# Mutating a minibinder against the chaperone NapD

The starting design, an 87-residue minibinder, laid its second and third helices across the strands of the chaperone NapD from Hyphomicrobiales.

Target sequence: MHEAVVISSLIVHARPAEMAVVRAAIAAMPGAEIHADDAAGRLIVVLETVSDRELTEMTTAIGAIGGVVGVNLVYHHTEGSAAKPAQPIRE

Starting design: SEFEKIIEEIEEEVDELLKKLVKKGIITSEQAEKIRKHVKAFLEMFEELDEDGDFSVTKEELRKFAQELIGKLIGMYKQRSKEFKNQ

Co-folded model of the target and the binder:
């Protein structure tokens, strides 16, 4: 059972030639949903995670997908606290 | 651009929806403001993709995506409350 505590919106940058592989990999991740993508290799993704640790793990996993060249966290929304504009993710 | 005007229209629809949800007691005013800010940032991501001129998201699709995000955020708040009451 997946209970989201953190909901985040991000832009994933991928090489255009590898978009099909990248889309499939992200779509297979529990808690990830792709809302849009374009020919330039950008994807708008929403992540539902149970913790900030899981968010970090998922963004790292997305960044490791062959063809992904960047993951930009745009917005980070957590239960019980004020929503804030995203900050750079540090490992 | 026309896409920017579409986003502004959807933002107004979101604001009206959130006001209704607060009036019904489904979410607090504080939660509504957090949701509004996230949805606004989310919609602006689509505006950035439109600047390259190869983006084909319709107004109806964009509205659906915004409503889905709102639903996820409401569910996050309500799941915690419902968890205690239903246990």
């Amino acid at each position: 059972m997946h209970e989201a505590v953190v909901i985040s919106s991000l832009i994933v940058h991928a090489r255009p030639a590898e978009m099909a592989v990248v889309r499939a990999a992200i779509a297979a991740m529990p808690g990830a949903e792709i809302h849009a993508d374009d020919a330039a290799g950008r994807l708008i993704v929403v992540l539902e995670t149970v913790s900030d640790r899981e968010l970090t793990e998922m963004t790292t996993a997305i960044g490791a997908i062959g063809g992904v060249v960047g993951v930009n966290l745009v917005y980070h929304h957590t239960e019980g606290s004020a929503a804030k504009p995203a900050q750079p993710i540090r490992e | 651009s026309e896409f920017e005007k579409i986003i502004e229209e959807i933002e107004e629809e979101v604001d009206e929806l959130l006001k209704k949800l607060v009036k019904k007691g489904i979410i607090t005013s504080e939660q509504a403001e957090k949701i509004r800010k996230h949805v606004k940032a989310f919609l602006e991501m689509f505006e950035e993709l439109d600047e390259d001129g190869d983006f084909s998201v319709t107004k109806e699709e964009l509205r659906k995506f915004a409503q889905e995000l709102i639903g996820k955020l409401i569910g996050m708040y309500k799941q915690r409350s419902k968890e205690f009451k239903n246990q």

All structures and changes in binding were computed, and none was checked by experiment.

On binder helix 2, F42, M45, F46 and L49 gathered around target I44, while H38 hydrogen-bonded to target S9 and H77. On helix 3, K72 formed salt bridges with target E33 and E48, and L73 and M76 covered target I7. Each variant was made from the baseline, the best binder up to that point.

1. The I35V, M45A, Y77H variant showed greatly reduced predicted binding and could not be placed reliably on NapD. M45 had nestled among target S9, L10, I11, I44 and V74, Y77 had hydrogen-bonded to target H77, and I35 had only grazed it. Alanine probably left a hydrophobic gap, though the other mutations may have contributed.

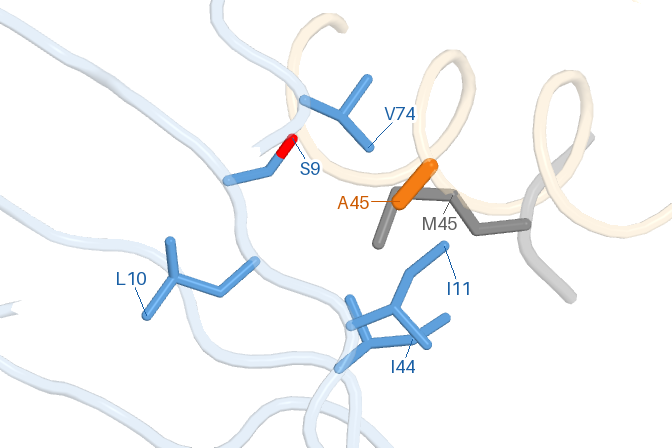
M45A beside target S9, L10, I11, I44 and V74, with the old side chain gray, the new one orange and target residues blue. Only one of the repeated predictions is pictured each time, with dashes for its possible hydrogen bonds; the text goes by what most predictions agree on, which may be fewer bonds.

2. With K37E and F65S, the complex was predicted to form more readily, and this became the baseline. Glutamate hydrogen-bonded to and lay against target Y75, which lysine had scarcely reached. On helix 3, serine kept phenylalanine's contact with target H35 and added a hydrogen bond. Either polar pairing could explain the gain.

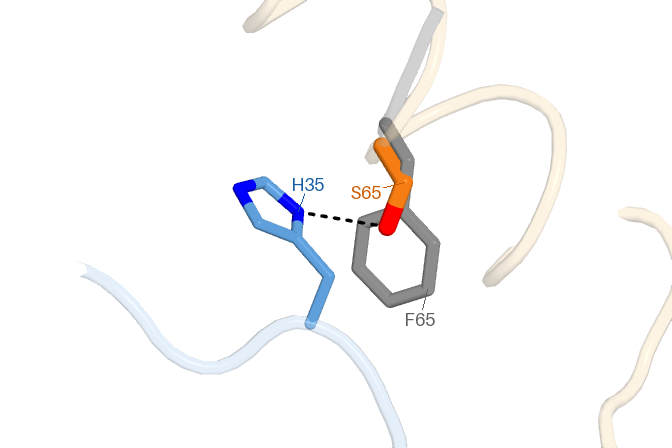
F65S beside target H35.

3. For E37Q, D52W and M76E, computed binding was much weaker. Glutamine kept the contacts with target Y75, and position 52 stayed marginal. M76 had spanned target V5, I7, T78 and E79, but glutamate retained only V5, suggesting that a carboxylate suited this partly hydrophobic, partly acidic patch poorly. Binder H38 also let go of target H77.

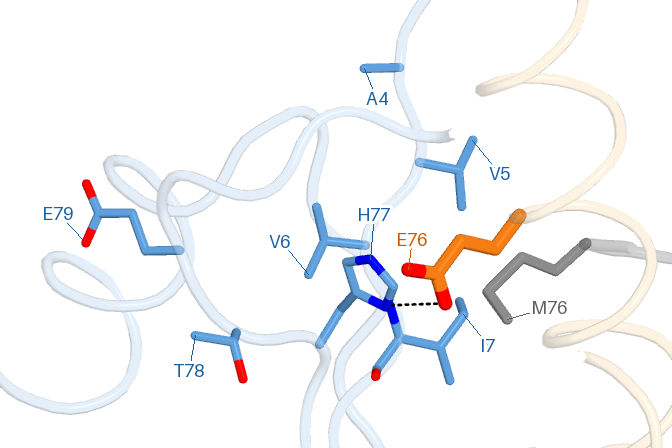
M76E with target V5, I7, T78 and E79.

4. In the I35V, L49D, K72M mutant, predicted binding was sharply diminished, with no dependable arrangement of the complex. L49D put a negative charge where leucine had met target D38, R42 and I44, and K72M removed the charge pairing with target E33 and E48. Both plausibly hurt, although I35V could not be excluded.

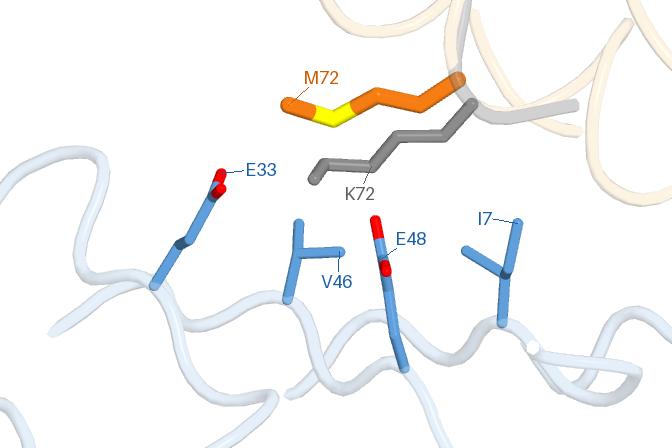
K72M, overlaid on the earlier design's pose, with target I7, E33, V46 and E48.

5. The D52S, A66V, R80N variant showed improved predicted binding and became the baseline. On helix 3, N80 settled against target E79, where arginine had held no lasting contact in the preceding baseline. S52 only brushed target D38 and R42, and position 66 stayed off the interface. No mutation could be credited individually.

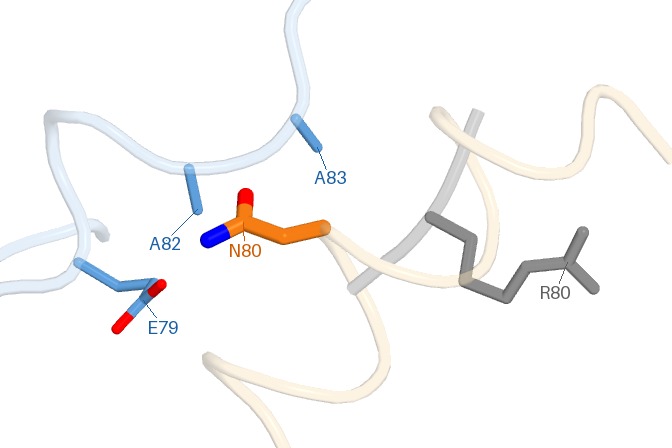
R80N with target E79, A82 and A83.

6. With H38R and K72R, the modelled complex formed far less readily. R38 reached the backbone of target I7 but gave up histidine's hydrogen bonds to target S9 and H77. R72 kept the salt bridges without lysine's packing, and binder E37 and A41 lost target Y75. The bulkier arginines probably fitted poorly, despite new contacts near NapD's N-terminus.

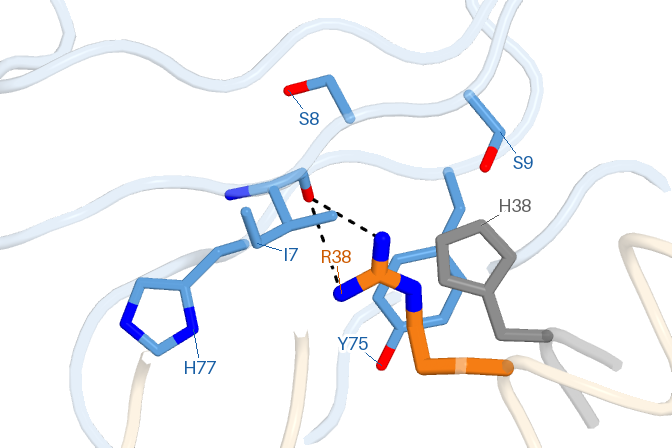
H38R with target I7, S9, Y75 and H77.

7. For D50V and F55L, computed binding was tighter, and both were carried forward. Position 50 made no persistent contact, while loop residue 55 kept target A36 and released target D38. Binder D54 now met that aspartate, and S52 hydrogen-bonded to target R42, so the loop may have settled more favorably.

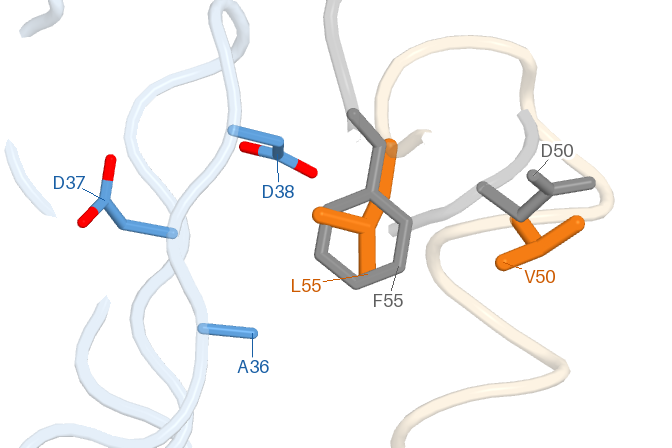
F55L and D50V with target A36, D37 and D38.

8. In the D54G, E68K mutant, predicted binding was roughly preserved, and the baseline stood. Glycine removed a like charge near target D38 but also a salt bridge to target R42, effects that may have cancelled. K68 still touched target H35 and removed the like charge near target E33 without forming a salt bridge.

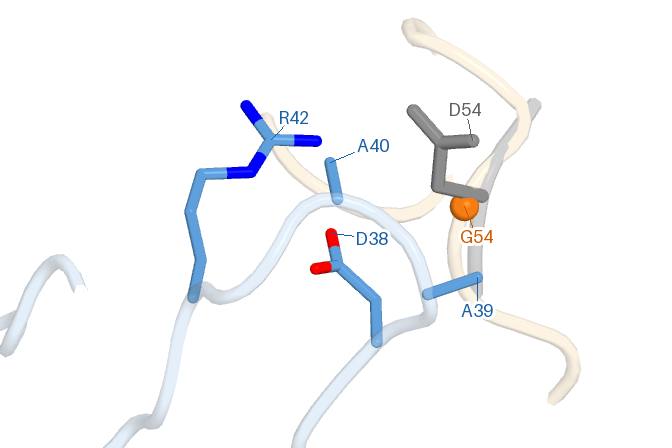
D54G with target D38, A39, A40 and R42.

9. The L49M, E68K variant showed essentially unchanged predicted binding. Methionine kept leucine's contacts with target D38, R42 and I44 and added target D37, but binder M45 lost target L10, possibly an even trade. K68 behaved as before.

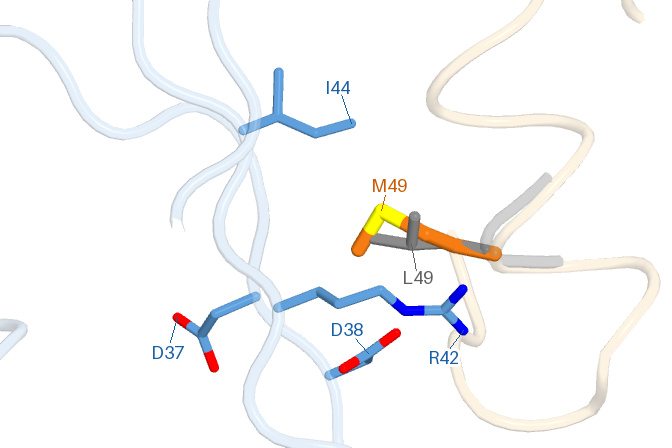
L49M with target D37, D38, R42 and I44.

10. With L49M and D54G, the complex was expected to form about as readily. Methionine made the same trade, and glycine again shed both the attraction and the repulsion of aspartate. Combining them revealed no hidden benefit.

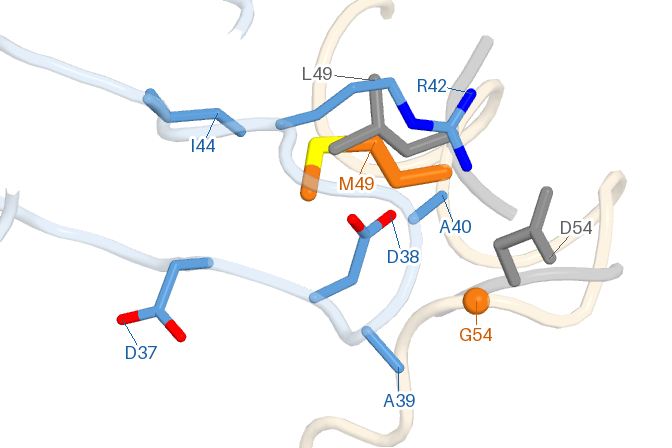
L49M and D54G with target D37, D38, A40, R42 and I44.

11. For E37Q and L49V, computed binding was weaker. Glutamine kept the hydrogen bond to target Y75 but no longer lay against it, while valine touched the same target residues as leucine. Either the lost packing or the shorter, β-branched valine, generally less comfortable in helices, might have been responsible.

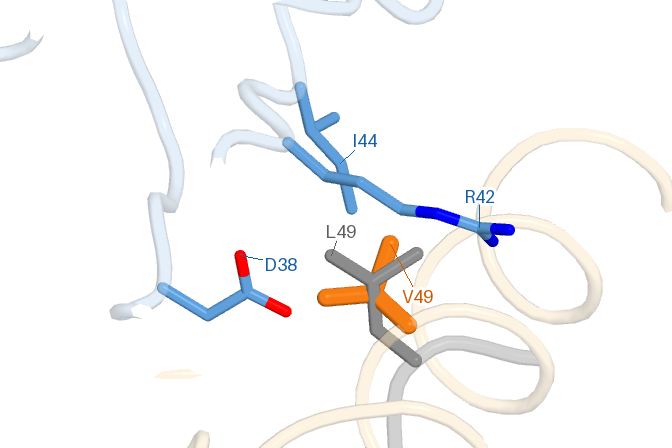
L49V with target D38, R42 and I44.

12. In the E47K, L49M mutant, modelled binding was largely preserved. Position 47 on helix 2 had no regular partner with either charge, which probably made the reversal tolerable. M49 again gained target D37 as M45 lost target L10.

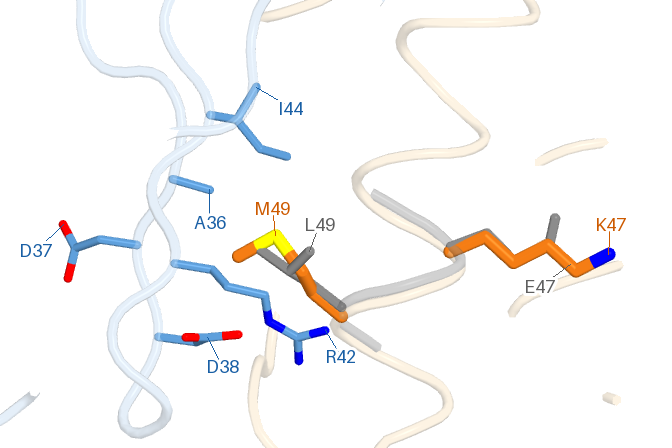
L49M and E47K with target D37, D38, R42 and I44.

13. The E30K, F46Y variant showed little change in predicted binding. Position 30 stayed out of the interface. Tyrosine preserved phenylalanine's packing against target A36 and I44, and its added hydrogen bond to the backbone of target H35 brought no evident gain, perhaps because burying a hydroxyl costs its bonds to water.

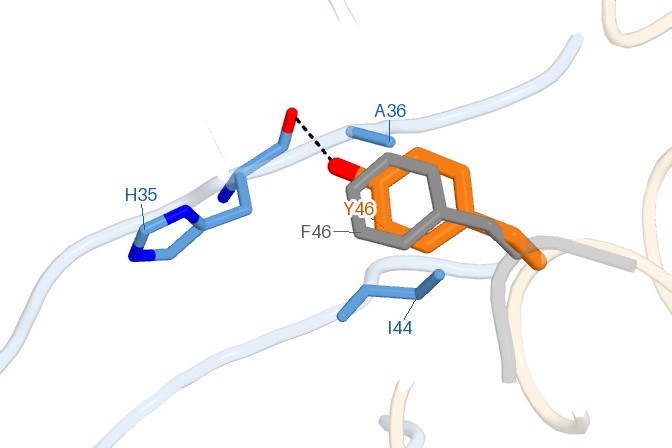
F46Y with target H35, A36 and I44.

14. With F46S and E68R, the complex was predicted to form much less readily. Arginine turned a like-charge approach to target E33 into a salt bridge, but serine lost target A36 and hardly reached target I44. Binder M45 also lost target S9, and S65 its hydrogen bond to target H35. Removing the aromatic ring probably outweighed the new charge pair.

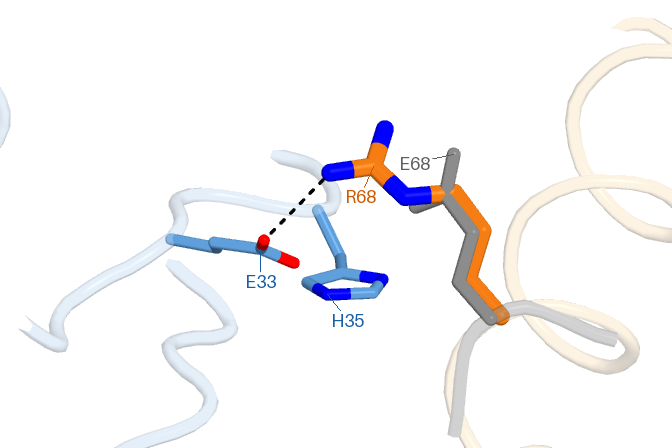
E68R with target E33 and H35.

15. For H38Q and M45W, computed binding was far weaker, and no trustworthy placement emerged. Glutamine replaced the ring that had bonded to target S9 and H77, while tryptophan may have been too bulky for methionine's site by target I11 and V74. Their effects could not be separated.

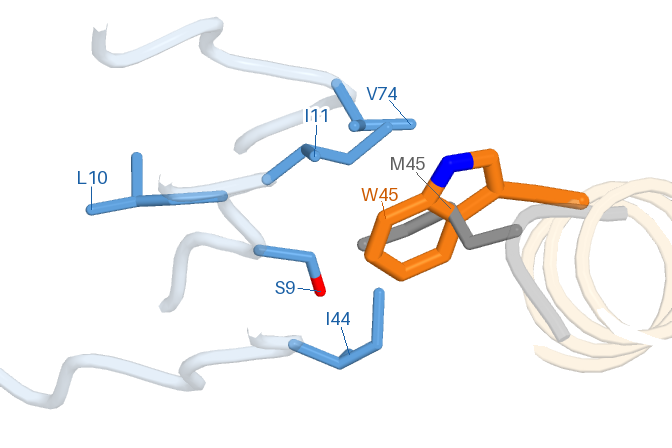
M45W with target S9, L10, I11, I44 and V74.

16. In the D54G, K78V, Q79R mutant, predicted binding was about the same. Glycine again gave up the mixed contacts with target D38 and R42, and position 78 remained unengaged. R79 leaned on target E3, which glutamine had only skimmed, without apparent benefit.

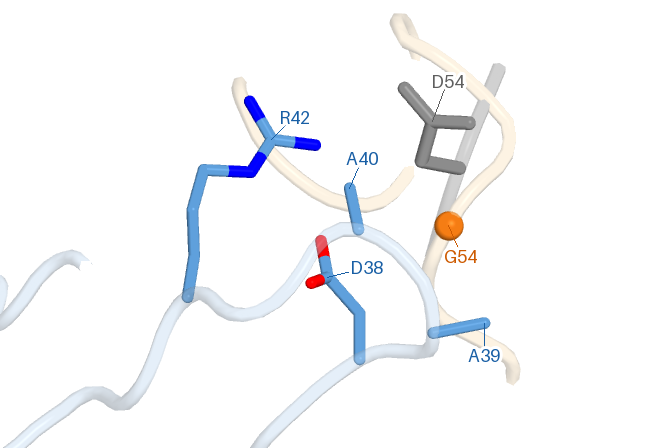
D54G with target D38, A39, A40 and R42.

17. The K34A, L49M, Q79R variant showed nearly unchanged predicted binding. K34 had only fleeting contacts in the baseline, so alanine presumably cost little, and M49 repeated its trade. R79 now formed a salt bridge with target E48, its change of partner suggesting a mobile side chain.

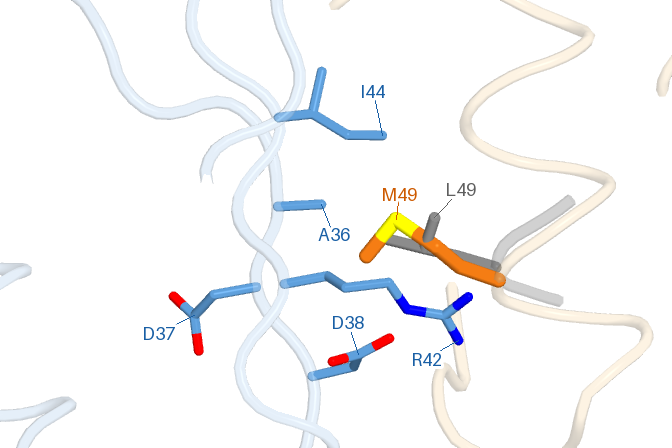
L49M with target A36, D37, D38, R42 and I44.

18. With L49M, Y77H and E83I, the modelled complex formed less readily, despite some new packing elsewhere. The new histidine kept target E79 but lost tyrosine's hydrogen bond and packing with target H77, and I83 lost glutamate's contact with target H2. Since L49M had been tolerated repeatedly, the helix 3 mutations were the likelier cause.

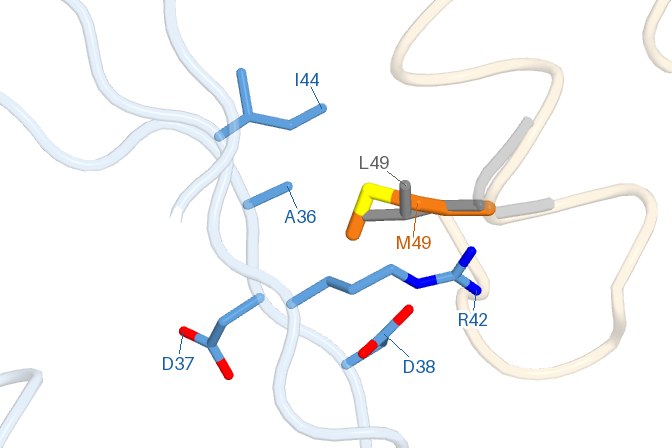
L49M with target D37, D38, R42 and I44.

19. For L49M, D54G and Q79R, computed binding was practically unaltered. M49 added target D37, G54 lost the salt bridge to target R42, and R79 this time rested on target V5, again suggesting that it had no fixed partner.

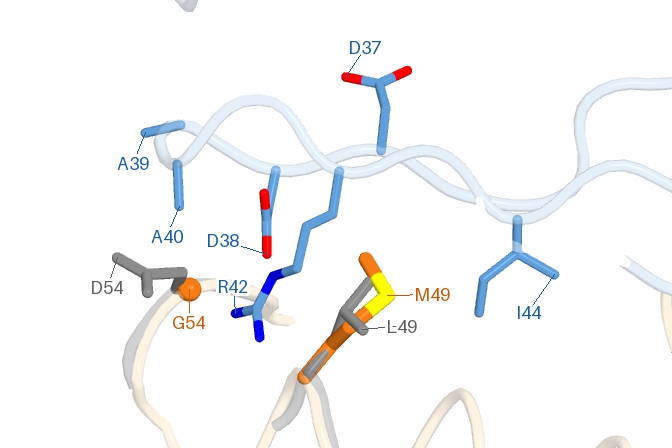
L49M and D54G with target D37, D38, A40, R42 and I44.

The best design was variant 7, which carried K37E, D50V, D52S, F55L, F65S, A66V and R80N and was predicted to bind far better than the start.

Final design: SEFEKIIEEIEEEVDELLKKLVKKGIITSEQAEKIREHVKAFLEMFEELVESGDLSVTKEELRKSVQELIGKLIGMYKQNSKEFKNQ

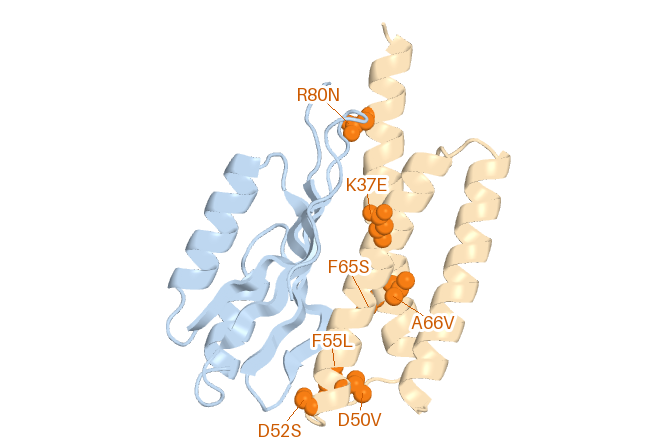
The final complex, with NapD pale blue, the binder pale orange and side chains that differ from the start as orange spheres.

The predictions favored a hydrophobic helix face over target I44 and its neighbors: F42, a flexible methionine at 45, an aromatic ring at 46, and leucine or methionine at 49. Nearby, they favored nonpolar L73 and M76 over target I7, histidine at 38 bonding to target S9 and H77, tyrosine at 77 against that same target histidine, and lysine at 72 between target E33 and E48.

Gains accompanied polar contacts around this core: E37 with target Y75, S65 with target H35, S52 with target R42 and N80 with target E79. Because mutations always came in groups, these individual preferences remained inferences. Binder positions 30, 34, 47, 54, 78 and 79 tolerated the changes tried. The predictions argued against shrinking 45 or 46, enlarging 45, putting acids at 49 or 76, and replacing H38, K72 or Y77.